# Side-chain changes in a nanobody against a KTSC domain

The target was a KTSC domain-containing protein from *Microlunatus*, possibly represented here by a single domain.

Target sequence: MPRERDGLPAMRRVESSSIRAVGYDSEHARLVIDFAGGGRYVYYGVPPSAYRELLAAESIGRHVNSVIKPRYPSESLNS

Starting nanobody (VHH): QVQLQESGGGLVQAGGSLRLSCAASGNSRAFRNMGWYRQAPGKEREFVAAILWNGSTFYADSVKGRFTISRDNAKNTVYLQMNSLKPEDTAVYYCASLSFLYWGQGTQVTVSS

Computed backbone of the complex, before any changes:
Amino acid sequence: MPRERDGLPAMRRVESSSIRAVGYDSEHARLVIDFAGGGRYVYYGVPPSAYRELLAAESIGRHVNSVIKPRYPSESLNS
Amino acid sequence: QVQLQESGGGLVQAGGSLRLSCAASGNSRAFRNMGWYRQAPGKEREFVAAILWNGSTFYADSVKGRFTISRDNAKNTVYLQMNSLKPEDTAVYYCASLSFLYWGQGTQVTVSS
């Protein structure tokens, strides 16, 4: 999939009340999350296995809050 | 093409301090976002601290207020200052490039009671 802009992975929509879309850049281990309430964040140092676990989670939103946020530093991409 | 070398580990008494260093060489883009992780015997590797390209820092709850991550751009080196050490801080500490998931060899930190 071509990227929407330089350095960002392609985004895919997910079934979640809190998360609109996710994208994963395996080359740079970056997970991008587009939150339904607004705001897009990049999470650094995320291995491919963590991304696969996120996609397989029963609740993607709960998985982000309980697993991703505590383990990986992040940065807002809103600008 | 990227090499990370940790140093500064060792044996220290509880309540003491230790400073870890991570010297980096190779592609400078790999050193924009750097972190420290640790792994204790029988446990999974866990996040400790990170410093991002813009200088923002992040810490695991278990080390907040005791550990400080910093960087010396002239030396291409990342530091982890560890104060008020506890026996539960005993682990192998790994320096990591968060952009490409490169890892150092690790340095052992042992905190005796």

The site combined target strand residues, including A29, Y44 and E75, with loop residues such as H28, G45, P47 and P73. Numbering is sequential along each chain rather than by an antibody scheme, and all mutations refer to the binder. Every structure and effect on binding was computed, not measured. Each design was compared with the parent sequence, the best one at that point.

## The binder's loops around target P47, E75 and P73

The first design, N33Y+L52S+N54H+L101Y, was a predicted regression from the starting sequence. Originally, binder N33 and L52 lay against target Y44, N54 hydrogen-bonded to target E75, and L101 rested on target A29, G45 and P47. The variant could not be placed reliably, leaving the cause unresolved.

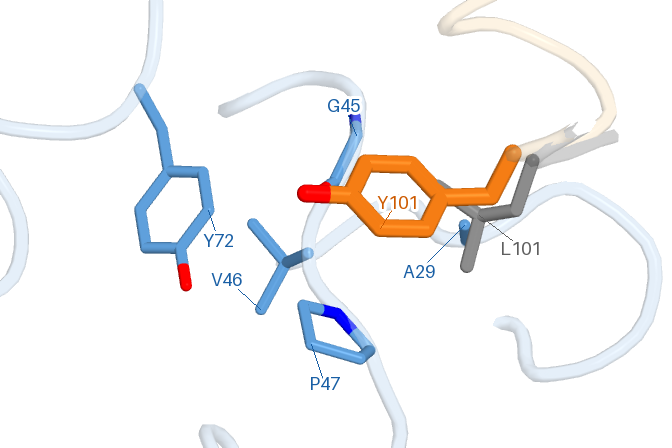
L101Y overlaid on the parent pose near target A29, G45 and P47, with the old side chain gray, the new one orange and target residues blue. These views use one predicted model apiece and draw its polar contacts as dashes; the text follows the consensus of the predictions, so the two can differ.

S28I+W53E+N54S+S99D pushed predicted binding sharply upward, and this design became the parent. Binder S99 had only grazed the target, whereas D99 lay against target H28 and formed a salt bridge with target R30. Binder S54 kept the hydrogen bond to target E75, E53 lost it, and position 28 remained without a stable contact. The pose shifted, bringing binder L52 against target E75 and binder R32 near the like-charged target R30. The salt bridge was a plausible contributor, although this design did not isolate it.

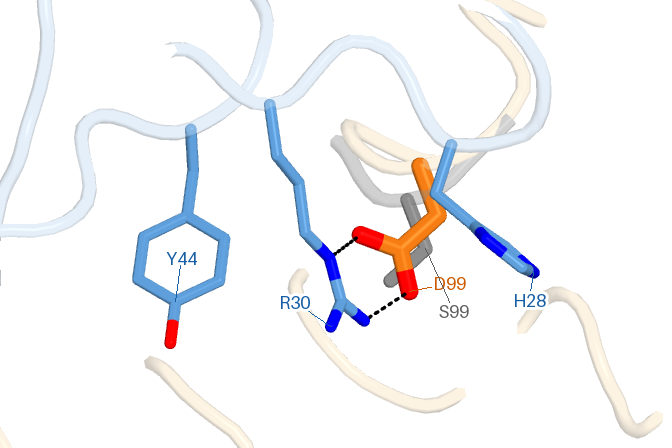
S99D with target H28, R30 and Y44.

L101H greatly reduced predicted binding. Leucine had covered target A29, G45 and P47, but histidine touched only P47. The pose moved, and binder L52 lost contact with target P73. A flat, polar ring probably suited this small nonpolar patch less well than a branched aliphatic chain.

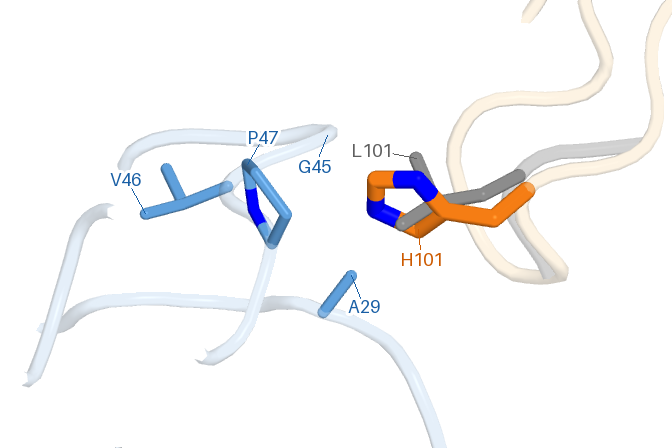
L101H with target A29, G45, V46 and P47.

For I28S+F58L, binding was expected to rise, and both mutations were carried forward. The restored S28 again made no lasting contact. Binder L58 touched target P73 alone, whereas phenylalanine had also reached S74. Elsewhere, binder L98 regained a backbone hydrogen bond with target G45, while L52 lost contact with target P73. The backbone bond may have helped, but neither mutation could be credited separately.

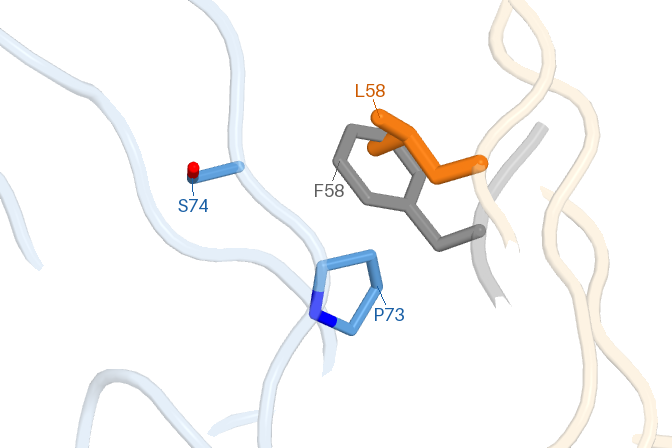
F58L with target P73 and S74.

## The surface spanning target R30, Y44 and P73

The R29Y+D99W variant's modelled grip was far looser than the parent's. Binder R29 had formed a salt bridge with target D6 and a hydrogen bond with target H28, while D99 had paired with target R30. No dependable pose emerged, but neutral aromatic residues could have preserved neither charge pair.

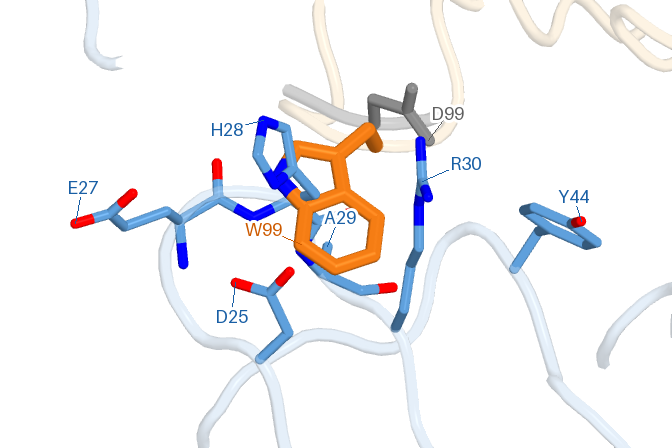
D99W overlaid on the parent pose near target H28, A29 and R30.

L52H+D99F was a large predicted regression. Binder L52 had lain against target Y44 and E75, and phenylalanine at 99 removed the carboxylate facing target R30. The variant's placement was uncertain, so the lost charge, the added bulk and the more polar residue at 52 all remained possible causes.

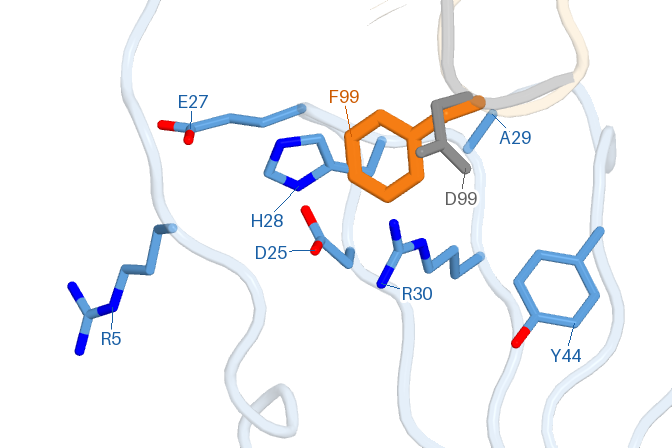
D99F overlaid on the parent pose near target H28, R30 and Y44.

L58R+L101I pushed expected binding upward and gave the next parent. Binder R58 kept the contact with target P73 and added a hydrogen bond to the target S74 backbone. Arginine can do both because it carries hydrogen-bond donors on a long aliphatic stem. Binder I101 touched the same target residues as leucine had, and binder framework residue Y37 gained a hydrogen bond to the target R71 backbone.

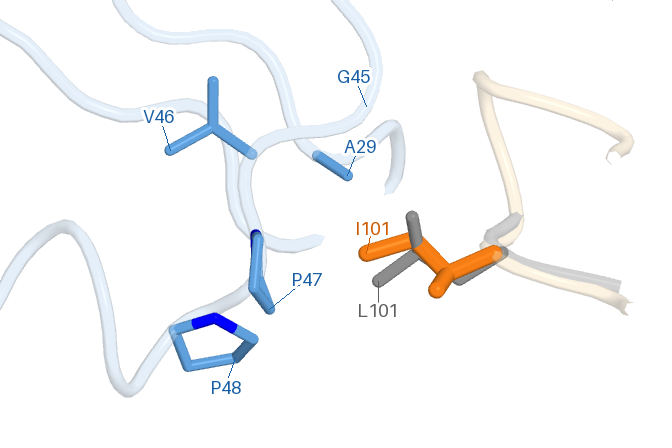
L101I with target A29, G45 and P47.

N33K+D99E reduced predicted binding. Binder K33 still met target Y44 and E99 still met target H28, but the salt bridge to target R30 disappeared, as did the hydrogen bond from binder S54 to target E75. Glutamate's extra methylene may have misplaced the charge, although the lysine could also have contributed.

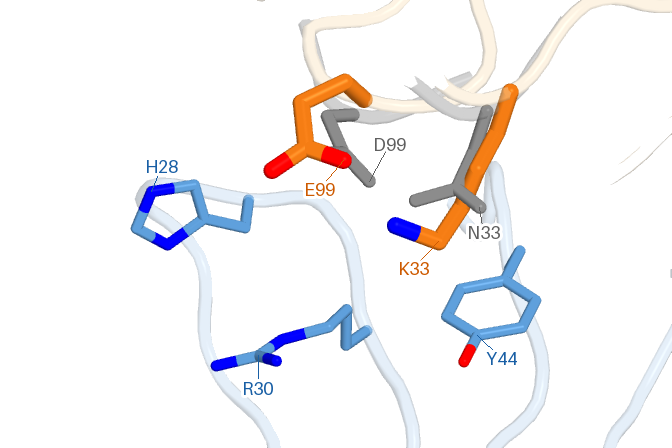
D99E and N33K with target H28, R30 and Y44.

For N33D+A50H+L52R+S56T, binding was expected to fall steeply. In the parent, binder N33 and L52 touched target Y44, A50 sat against target P73, and S56 hydrogen-bonded to target E75. Larger residues at 50 and 52 may have crowded this surface, but no reliable pose was available to show it.

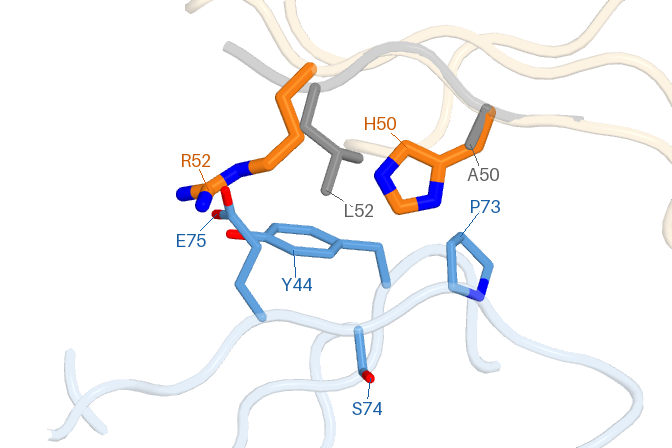
L52R and A50H overlaid on the parent pose near target Y44, P73 and E75.

## CDR3 and its neighbours near target G45 and H28

The R29K+R58P+L98F+F100Y variant had a much weaker predicted grip. Binder P58 stayed against target P73 but, lacking a donor, lost the hydrogen bond to target S74. Binder Y100 only brushed target E27 and H28, where phenylalanine had rested on H28, and D99 also lost its H28 contact. Binder K29 gave up arginine's marginal touch on that residue. Binder F98 kept leucine's contacts and additionally reached target P73, which evidently did not rescue the design.

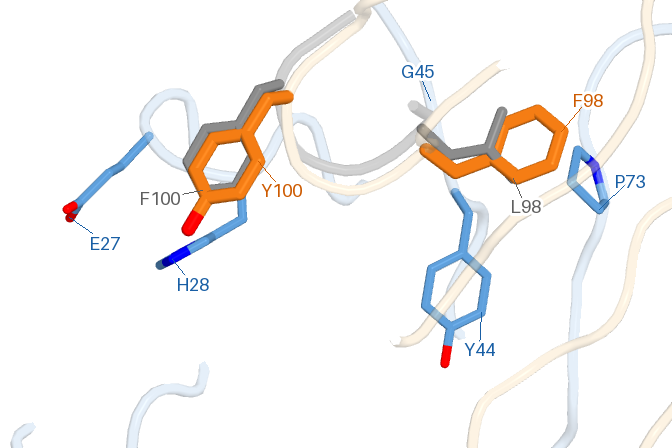
L98F and F100Y with target H28, Y44, G45 and P73.

L98A+F100Y was predicted to be a major step back from the parent. Binder L98 had covered target Y44 and G45 and made a backbone hydrogen bond to G45, while F100 met target H28. The variant had no trustworthy pose. Alanine would offer much less nonpolar surface, but its effect could not be separated from that of the added hydroxyl at 100.

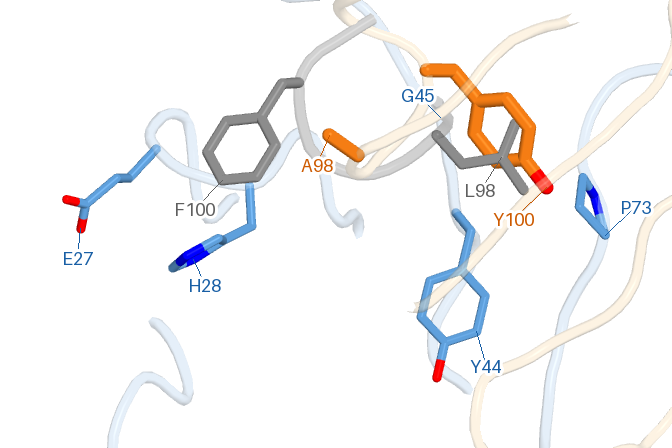
L98A and F100Y overlaid on the parent pose near target H28, Y44 and G45.

I101L pushed predicted binding upward and was retained. Both isomers touched target A29, G45 and P47, so the contacts did not explain the difference, though leucine's more distal branch may have fitted better. This reversal also left L58R as the only change from the parent that had carried L58, crediting arginine with the earlier gain.

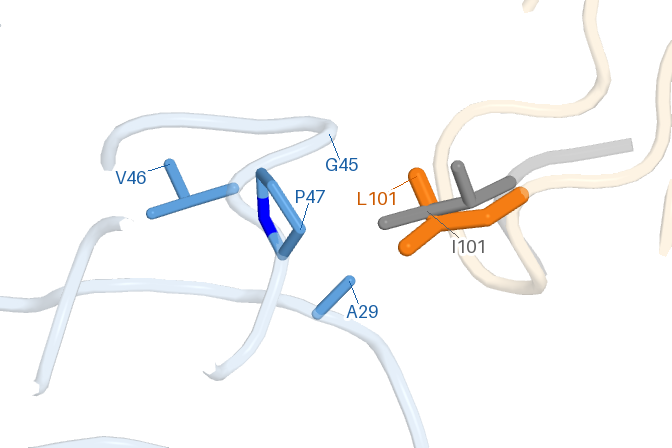
I101L with target A29, G45, V46 and P47.

D99S reduced modelled binding. Serine merely skimmed target E27, H28 and A29, losing both the firm H28 contact and the salt bridge to target R30. As a single mutation, it confirmed a computed benefit from aspartate, probably through charge pairing.

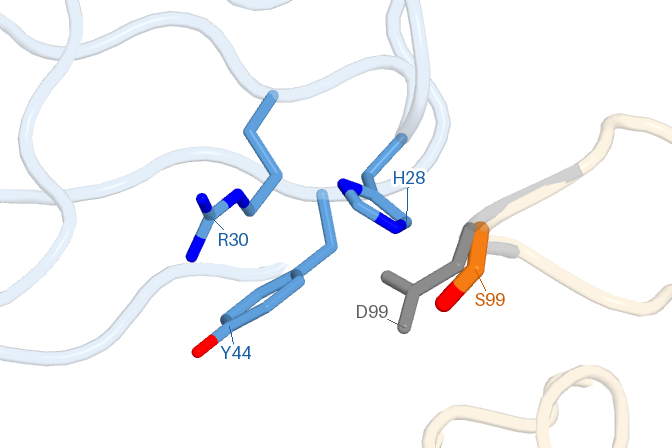
D99S with target H28, R30 and Y44.

For R29K+R32H+A50S+S56A, binding was expected to drop considerably. In this parent, binder R29 and R32 both formed salt bridges with target D6, and neither replacement held a stable contact, even though lysine kept the charge. Binder S50 still touched target P73, and position 56 remained only marginally in contact with target E75. The lost salt bridges were the likeliest explanation.

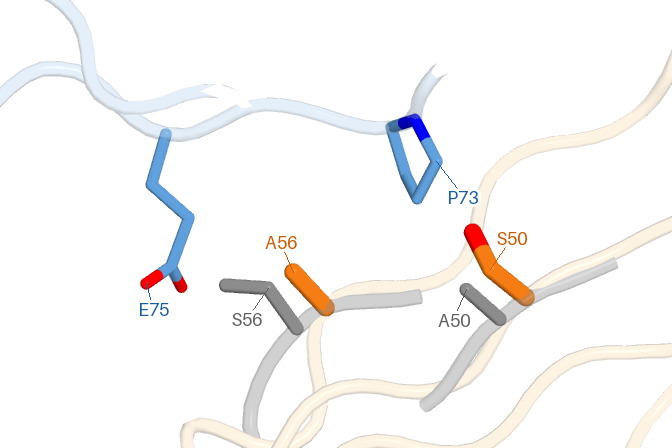
A50S and S56A with target P73 and E75.

The N33G+F100Y variant's computed grip was much looser than before. Binder G33 lost asparagine's contact with target Y44, whereas Y100 still lay against target H28. This pointed toward the missing side chain or added flexibility at 33, without excluding a cost from tyrosine.

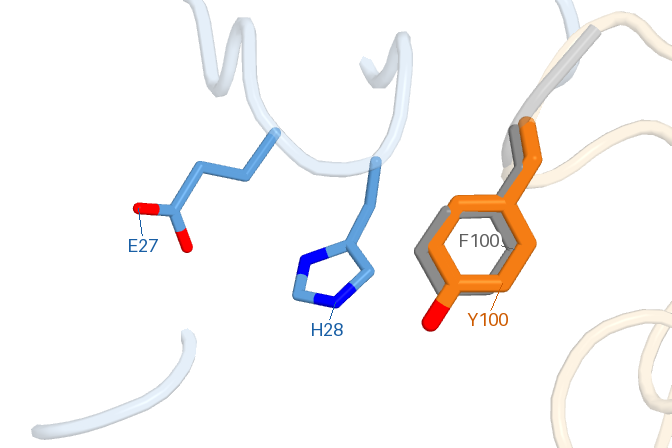
F100Y with target E27 and H28.

S54D+D99S+F100Y+L101A was a severe predicted regression, and its position on the target was unresolved. Binder S54 had hydrogen-bonded to target E75, which an aspartate might repel. The design also removed the charge facing target R30, altered the ring beside target H28 and shortened the side chain covering target A29, G45 and P47.

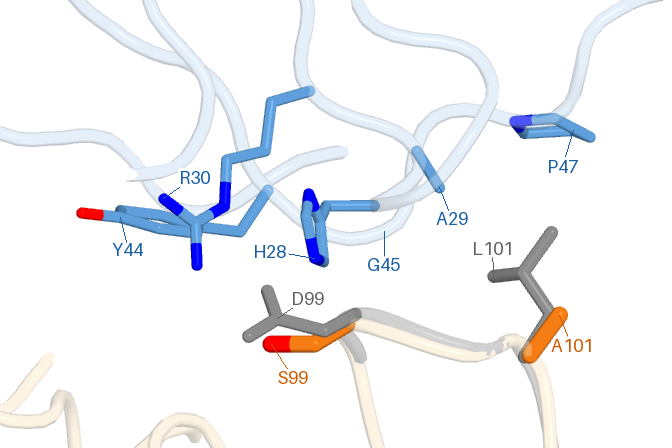
L101A and D99S overlaid on the parent pose near target A29, R30, G45 and P47.

## The complete interface

The best design was the one produced by I101L, which differed from the start by W53E+N54S+F58R+S99D. It had a confidently modelled interface and was predicted to bind far better than the starting nanobody.

Final sequence: QVQLQESGGGLVQAGGSLRLSCAASGNSRAFRNMGWYRQAPGKEREFVAAILESGSTRYADSVKGRFTISRDNAKNTVYLQMNSLKPEDTAVYYCASLDFLYWGQGTQVTVSS

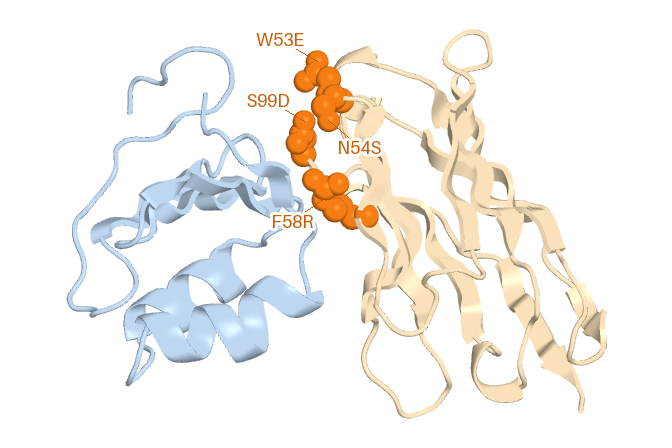
The final complex, with the target pale blue, the binder pale orange and side chains differing from the start shown as orange spheres.

The predictions favored a largely nonpolar centre bordered by well-placed polar groups. The clearest preferences were binder D99 opposite target R30, binder R58 across target P73 and the S74 backbone, and binder L101 over target A29, G45 and P47. Serine at 99 and histidine or isoleucine at 101 were each disfavored as single changes.

Less direct evidence supported keeping binder N33, L52 and L98 against target Y44, a small residue at 50 against target P73, and F100 against target H28. It also supported a neutral hydrogen-bonding residue at 54 for target E75, and arginines at 29 and 32 for target D6. The predictions argued against aromatic residues or glutamate at 99, polar replacements at 52, tyrosine at 100 and truncation at 33 or 98, although these were only tested alongside other mutations.